# Mutating a minibinder against a Knr4/Smi1-like protein

The target is a Knr4/Smi1-like domain-containing protein from Ornithinimicrobium.

Target sequence: MAQALGRIEAAHARLRRDTLLRALRPGLGALELDRSLRDAGLPDDALVRSLFGWHDGVDTDGAVLGDLWLFPGFYPLSLQDALLHAAAFRSHPRRGADWLPVFADGGGDFYVVDLGDGREGAVRRLRNDEWDQPVEFADLADMVRTVATAFDDGVYHVDDEGWLEMDDAAFARLARQLNPGMRHWAEP

Starting binder sequence: NLLPLYYKIRGKFNSLVWKEYQDQGIPTGLPLPDVFKKNPELFKEYIIGFAKYLKEELEKYKASQ

Predicted structure:
Amino acid sequence: MAQALGRIEAAHARLRRDTLLRALRPGLGALELDRSLRDAGLPDDALVRSLFGWHDGVDTDGAVLGDLWLFPGFYPLSLQDALLHAAAFRSHPRRGADWLPVFADGGGDFYVVDLGDGREGAVRRLRNDEWDQPVEFADLADMVRTVATAFDDGVYHVDDEGWLEMDDAAFARLARQLNPGMRHWAEP
Amino acid sequence: NLLPLYYKIRGKFNSLVWKEYQDQGIPTGLPLPDVFKKNPELFKEYIIGFAKYLKEELEKYKASQ
Repeated sequence: MAQALGRIEAAHARLRRDTLLRALRPGLGALELDRSLRDAGLPDDALVRSLFGWHDGVDTDGAVLGDLWLFPGFYPLSLQDALLHAAAFRSHPRRGADWLPVFADGGGDFYVVDLGDGREGAVRRLRNDEWDQPVEFADLADMVRTVATAFDDGVYHVDDEGWLEMDDAAFARLARQLNPGMRHWAEP
Repeated sequence: NLLPLYYKIRGKFNSLVWKEYQDQGIPTGLPLPDVFKKNPELFKEYIIGFAKYLKEELEKYKASQ
């Protein structure tokens, strides 16, 4: 996972995504992270530690969120903001009690790590206006590897207006190739 | 399937709206639906703005095909 996070950061440098790179917060220490998860009543997870140990999300102050996207559509949450959203999920009829959001769009959509028993840290995509919350990746390591490869293969790119974009069909093919056990990416 | 395009356009609009609300001093630490629960008149403006933005972005998409 650490290698793939490094590839993602290098890709943003190559694409001159300077606003994102300056906004990345320092990573959390293991003791602070473990205490914060315990105090929130959330299970421990090694990949969650790796993600927030890398960077504690982005500082969103004064920015257009699109300039802070780590991948098309989504910026990385600070652990503090992630835990605020997780607390709100506990009373939401379509959200799980042990879901930790890690990426957000600002509009009510998230990628979450499902920390529930037997879920093994599966990554779900949440759309605020959809009923289902599909598992898109088996865990954060698989997601981060897929995102890193999408940058390296040019599936993610910056368009003429400065938005981080993707070729949707190419991404679906890549995600299927890298995640062959995931029904979400299977051909219809 | 147009859902991926719809989500791309909505994500771009939400990114711009987030910045606009910050500039007005509206707290943006909440997701936009929670902001609208506290500020219903903003939701009316949001819907009108999104309809216009969606139309413009769909026209750009059609021209690029």

All structures and binding effects described here come from computation, not measurement.

## 1. Arginine 10 to tyrosine

In the binder's first helix, Arg10 forms salt bridges with the target's Asp109 and Asp129 and lies near its like-charged Arg127. Applied to the starting design, our first incumbent, mutating arginine 10 to tyrosine is predicted to disfavor binding. The tyrosine only grazes the target's Gly107. A neutral ring probably cannot replace a positive charge between these aspartates.

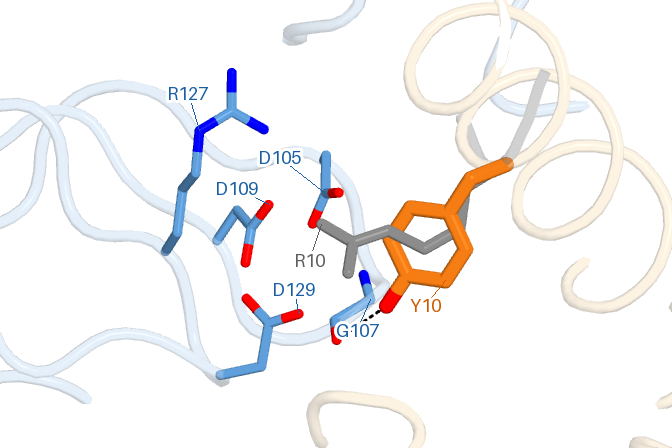
Arginine 10 to tyrosine, with the old side chain in gray, the new one in orange, and target residues including Asp109 and Asp129 in blue. In every panel, a dashed line is a polar contact in that particular model; the text counts only contacts that most of the models share.

## 2. Tyrosine 7 to glutamine

One turn earlier, the binder's Tyr7 rests against the target's Arg127 and Glu130 and hydrogen-bonds to Glu130. The tyrosine 7 to glutamine variant is expected to bind less tightly than the incumbent. Glutamine hydrogen-bonds to Arg127 instead, which apparently does not repay the lost packing and the bond to Glu130.

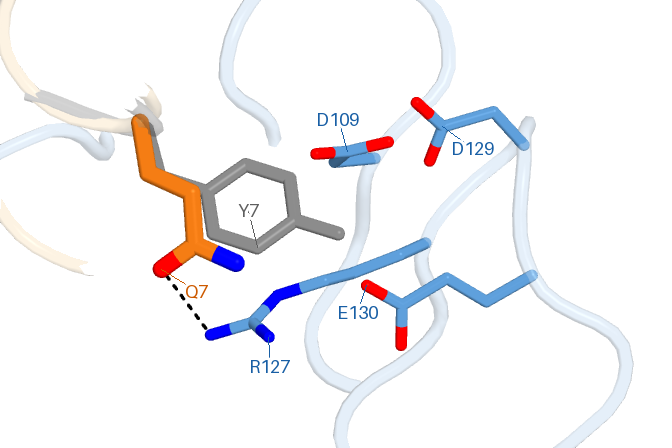
Tyrosine 7 to glutamine, with the target's Arg127 and Glu130.

## 3. Lysine 12 to aspartate

The binder's Lys12, also in the first helix, lies against the target's Trp163 and pairs with its Glu165. Mutating lysine 12 to aspartate sharply decreases the predicted affinity. No reliable bound arrangement emerges, so there are no new contacts to inspect. Plausibly, the short acidic side chain both repels Glu165 and covers the tryptophan poorly.

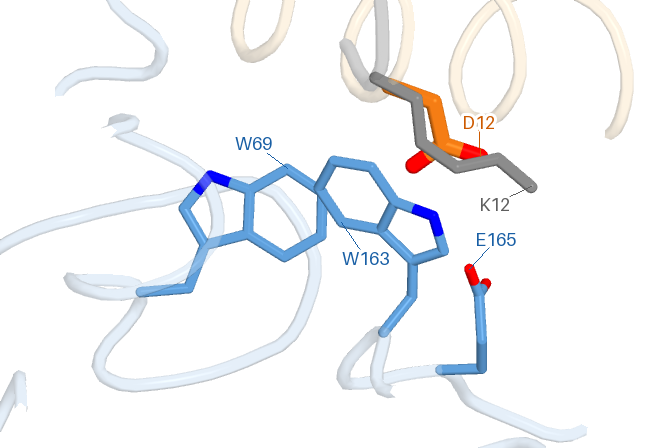
Lysine 12 to aspartate, with the target's Trp69, Trp163 and Glu165.

## 4. Leucine 30 to threonine

Leu30, in the loop after the binder's first helix, just brushes the target's Gly106. Carrying leucine 30 to threonine, the binder roughly matches the incumbent in modelled binding. Threonine is equally peripheral, suggesting that this side chain contributes little in the present arrangement. Elsewhere, the binder's Lys19 trades packing for a hydrogen bond to the target's Gly62 backbone. The mutation is not kept.

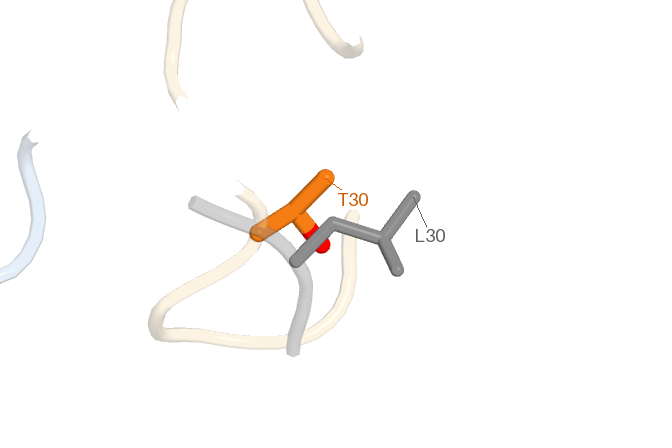
Leucine 30 to threonine, with no target residue near enough to draw.

## 5. Lysine 19 to valine

Farther along the first helix, the binder's Lys19 lies across the target's loop residues Gly62, Ala63 and Val64. Changing lysine 19 to valine is computed to disfavor binding. Valine still meets Ala63 and Val64 but misses Gly62, and the backbone hydrogen bond between binder Leu32 and target Gly106 disappears. Lysine's reach may matter here, and valine's branched side chain is also less comfortable in a helix.

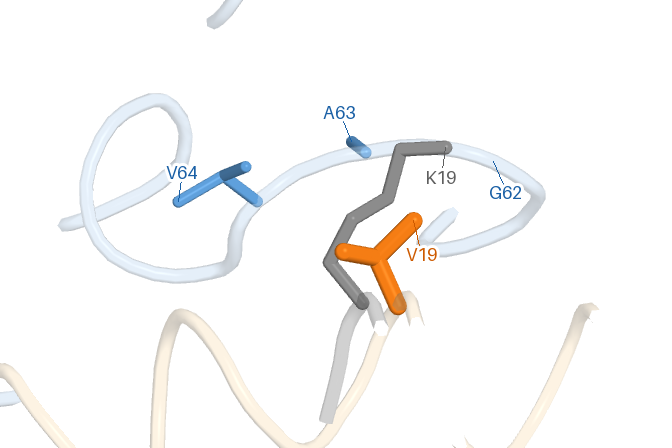
Lysine 19 to valine, with the target's Gly62, Ala63 and Val64.

## 6. Lysine 8 to leucine

From the first helix, the binder's Lys8 forms salt bridges with the target's Glu165 and Asp168 and hydrogen-bonds to its Met166 backbone. The lysine 8 to leucine variant is predicted to bind less tightly than the incumbent. Leucine nestles against the target's Trp69 and Glu165, but a hydrocarbon cannot supply the lysine's polar bonds, which this acidic patch seems to prefer.

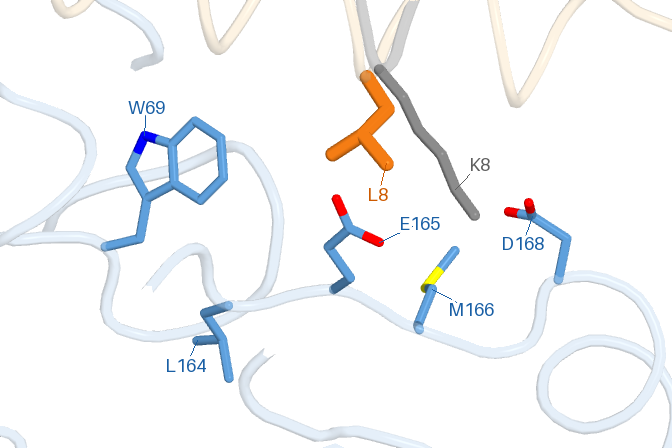
Lysine 8 to leucine, with the target's Trp69, Glu165, Met166 and Asp168.

## 7. Tyrosine 7 to phenylalanine

This mutation removes only the hydroxyl of binder Tyr7, the residue that leans on the target's Arg127 and bonds to Glu130. Introducing tyrosine 7 to phenylalanine decreases the predicted affinity. The ring stays against Arg127 but no longer engages Glu130, and binder Leu32 loses its backbone bond to target Gly106. Together with the glutamine variant, this suggests that a polar link to Glu130 matters.

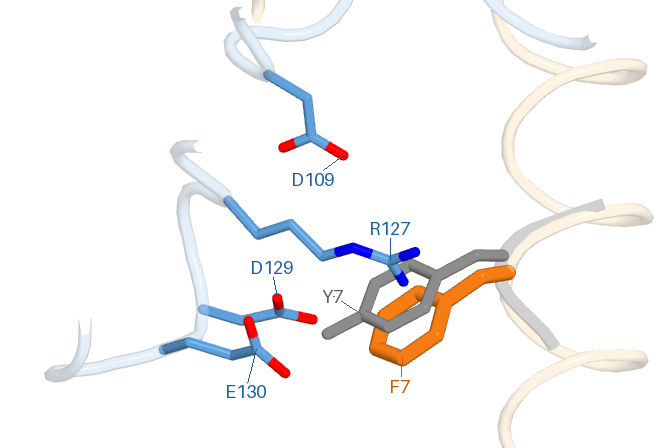
Tyrosine 7 to phenylalanine, with the target's Arg127 and Glu130.

## 8. Serine 15 to arginine

Midway along the first helix, the binder's Ser15 touches the target's Leu65 and Trp163 and hydrogen-bonds to its Gly66 backbone. With serine 15 changed to arginine, modelled binding is about level with the incumbent's. The binder shifts, and the arginine lies against the target's Trp69 and Trp163. Binder Arg10 gains a salt bridge to target Asp105, while binder Lys12 loses its bridge to Glu165. Gains and losses may cancel, and serine stays.

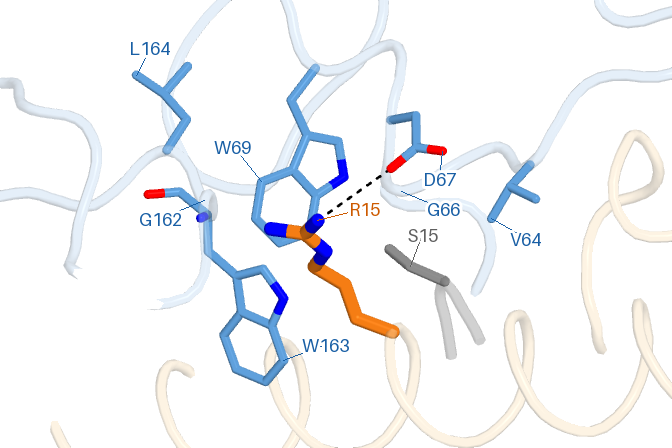
Serine 15 to arginine, with the target's Gly66, Trp69 and Trp163.

## 9. Glutamine 22 to proline

Late in the first helix, the binder's Gln22 hydrogen-bonds to the backbone of the target's Thr60 and Gly62. Applied to the incumbent, glutamine 22 to proline is predicted to disfavor binding. Proline makes no lasting target contact, the binder moves, and its Pro31 and Leu32 lose contacts too. Proline cannot donate hydrogen bonds and tends to disrupt helices, and either property could be responsible.

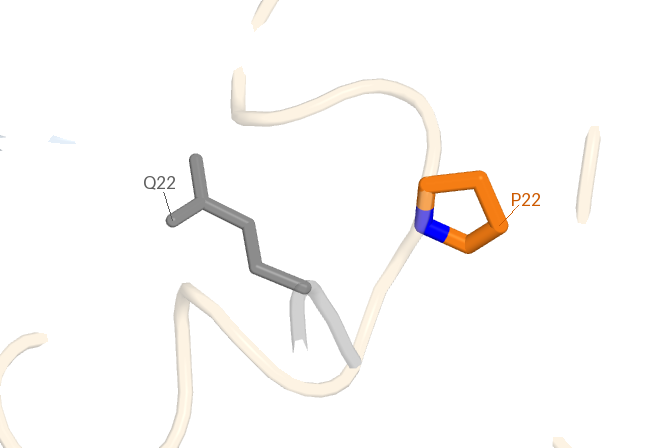
Glutamine 22 to proline, with the old binder overlaid on the new pose and no target residue near enough to draw.

## 10. Glycine 11 to tyrosine

Gly11, in the binder's first helix, has no side chain and only skims the target's Trp69. The glycine 11 to tyrosine variant is expected to bind more tightly than the incumbent. The ring settles among the target's Trp69, Gly73, Phe74, Asp105 and Asp109 and hydrogen-bonds to Asp109. Binder Asn14 also gains a bond to Asp105, although binder Leu32 loses its bond to target Gly106. Tyrosine likely fills a vacant, partly aromatic pocket while satisfying its acidic edge. This variant becomes the incumbent.

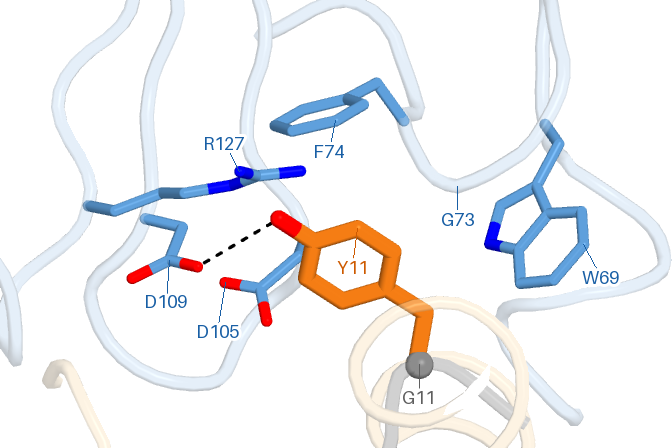
Glycine 11 to tyrosine, with the target's Trp69, Gly73, Phe74, Asp105 and Asp109.

## 11. Tyrosine 11 to leucine

The binder's Tyr11 now spans that pocket, from the target's Trp69 and Phe74 to Asp109. Mutating tyrosine 11 to leucine greatly decreases the predicted affinity. Leucine retains the target's Trp69, Gly73 and Asp105 but reaches neither Phe74 nor Asp109, and binder Asn14 loses its bond to Asp105. Hydrophobic bulk alone seems insufficient, though this comparison cannot separate the ring's contribution from the hydroxyl's.

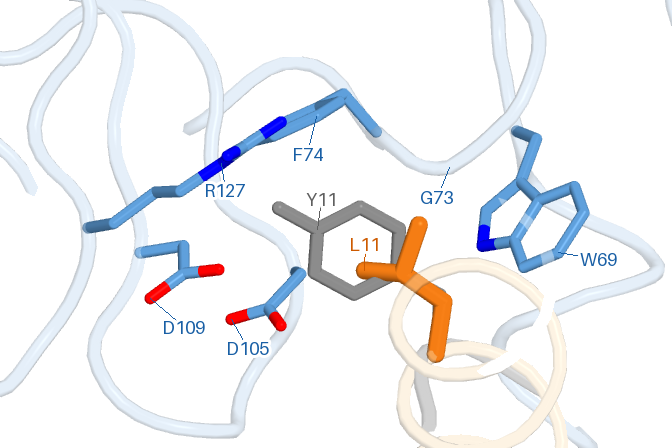
Tyrosine 11 to leucine, with the target's Trp69, Phe74, Asp105 and Asp109.

## 12. Leucine 16 to asparagine

The binder's Leu16, in the first helix, sits against the target's Trp163. Carrying leucine 16 to asparagine, the binder approximately matches the incumbent in computed binding. Asparagine hydrogen-bonds to the tryptophan, and the pose shifts. The binder's Tyr11 and Lys12 gain polar partners in the target's Arg125 and Asp159, while its Asn14 and Ser15 lose contacts. The exchange appears roughly even, and leucine is retained.

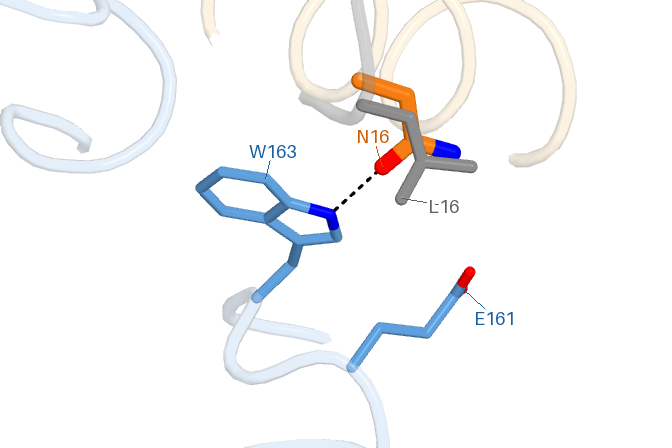
Leucine 16 to asparagine, with the old binder overlaid on the new pose, beside the target's Glu161 and Trp163.

## 13. Tyrosine 7 to arginine

In the incumbent, binder Tyr7 still contacts the target's Arg127 and hydrogen-bonds to Glu130. Changing tyrosine 7 to arginine is predicted to be about binding-neutral. Arginine keeps the packing against Arg127 and forms a salt bridge with Glu130, though it brings positive charge near the target's Arg125 and Arg127. Unlike glutamine and phenylalanine, it preserves a bond to Glu130, which may explain why it is tolerated. Tyrosine remains.

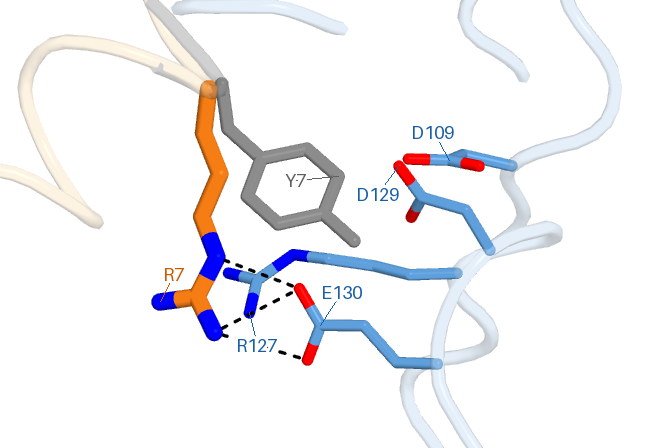
Tyrosine 7 to arginine, with the target's Arg127, Asp129 and Glu130.

## 14. Leucine 3 to serine

Near the start of the first helix, the binder's Leu3 makes only glancing contact with the target's Glu130. The leucine 3 to serine variant is expected to bind about as tightly as the incumbent. Serine has no persistent partner, while binder Asn1 now touches Glu130 and binder Leu32 regains its bond to target Gly106. Position 3 probably lies too far out to matter much, and the mutation is dropped.

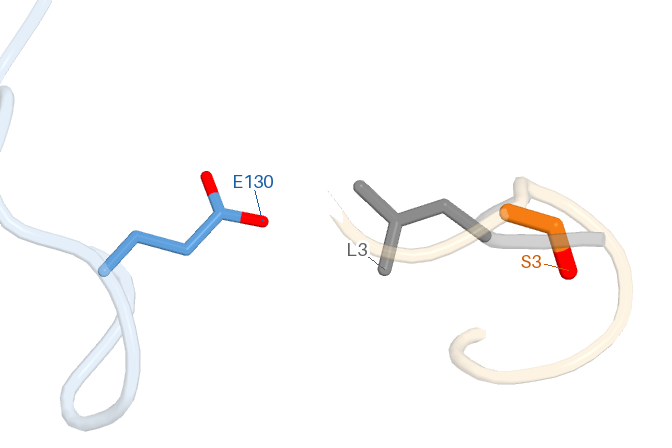
Leucine 3 to serine, with the target's Glu130.

## 15. Proline 31 to isoleucine

Pro31, in the loop before the binder's second helix, rests on the target's His85. Introducing proline 31 to isoleucine increases the predicted affinity. Isoleucine lies against the target's Gly106 and Gly108, and binder Leu30 now meets the target's Leu84 and His85. Binder Leu32 recovers its backbone bond to Gly106 but stops packing against Gly107. That bond also returned in neutral variants, so the likelier explanation is that removing proline's constraint lets the loop seat both hydrophobic side chains. The mutation is kept.

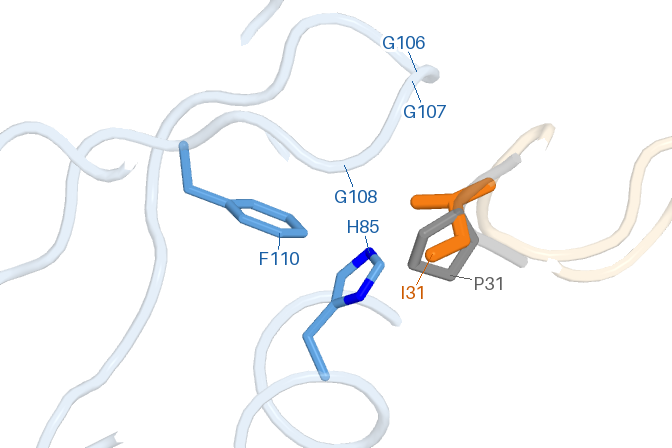
Proline 31 to isoleucine, with the target's His85, Gly106, Gly107 and Gly108.

## The resulting binder

The best design combines glycine 11 to tyrosine with proline 31 to isoleucine. It is predicted to bind far better than the starting design, and its interface is modelled with confidence.

Final binder sequence: NLLPLYYKIRYKFNSLVWKEYQDQGIPTGLILPDVFKKNPELFKEYIIGFAKYLKEELEKYKASQ

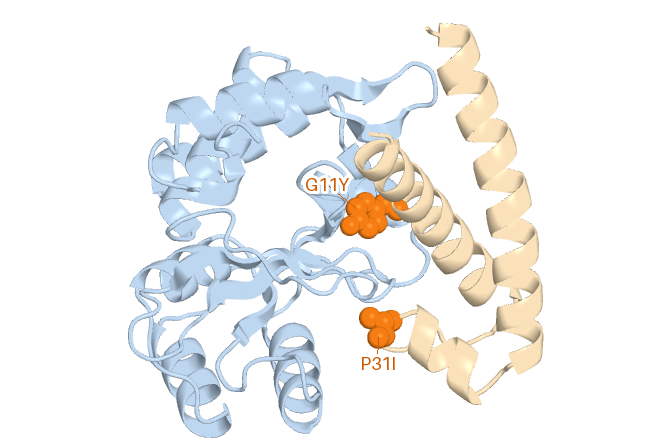
The whole final complex, with the target in pale blue, the binder in pale orange, and side chains that differ from the start as orange spheres.

## What this target wants

The predictions favor a binder whose first helix carries most of the interface. They favor tyrosine at binder position 11, filling the pocket beside the target's Trp69 and Phe74 and bonding to Asp109. Around it, they favor positive side chains facing target acids: Lys8 toward Asp168, Arg10 toward Asp109 and Asp129, and Lys12 toward Glu165. Binder position 7 appears to need a long side chain that bonds to the target's Glu130, as tyrosine and arginine do.

Farther along the binder, the predictions favor Lys19 and Gln22 against the target loop around Gly62, and isoleucine at position 31 against the loop from Gly106 to Gly108. Binder positions 3, 15, 16 and 30 tolerate the substitutions tried, although Leu30 was varied before it came to rest on the target's Leu84 and His85.

The changes to avoid in the binder, on these predictions, are above all aspartate at 12 and leucine at 11. Also disfavored are uncharged replacements at 8 and 10, losing the bond from position 7 to the target's Glu130, valine at 19 and proline at 22.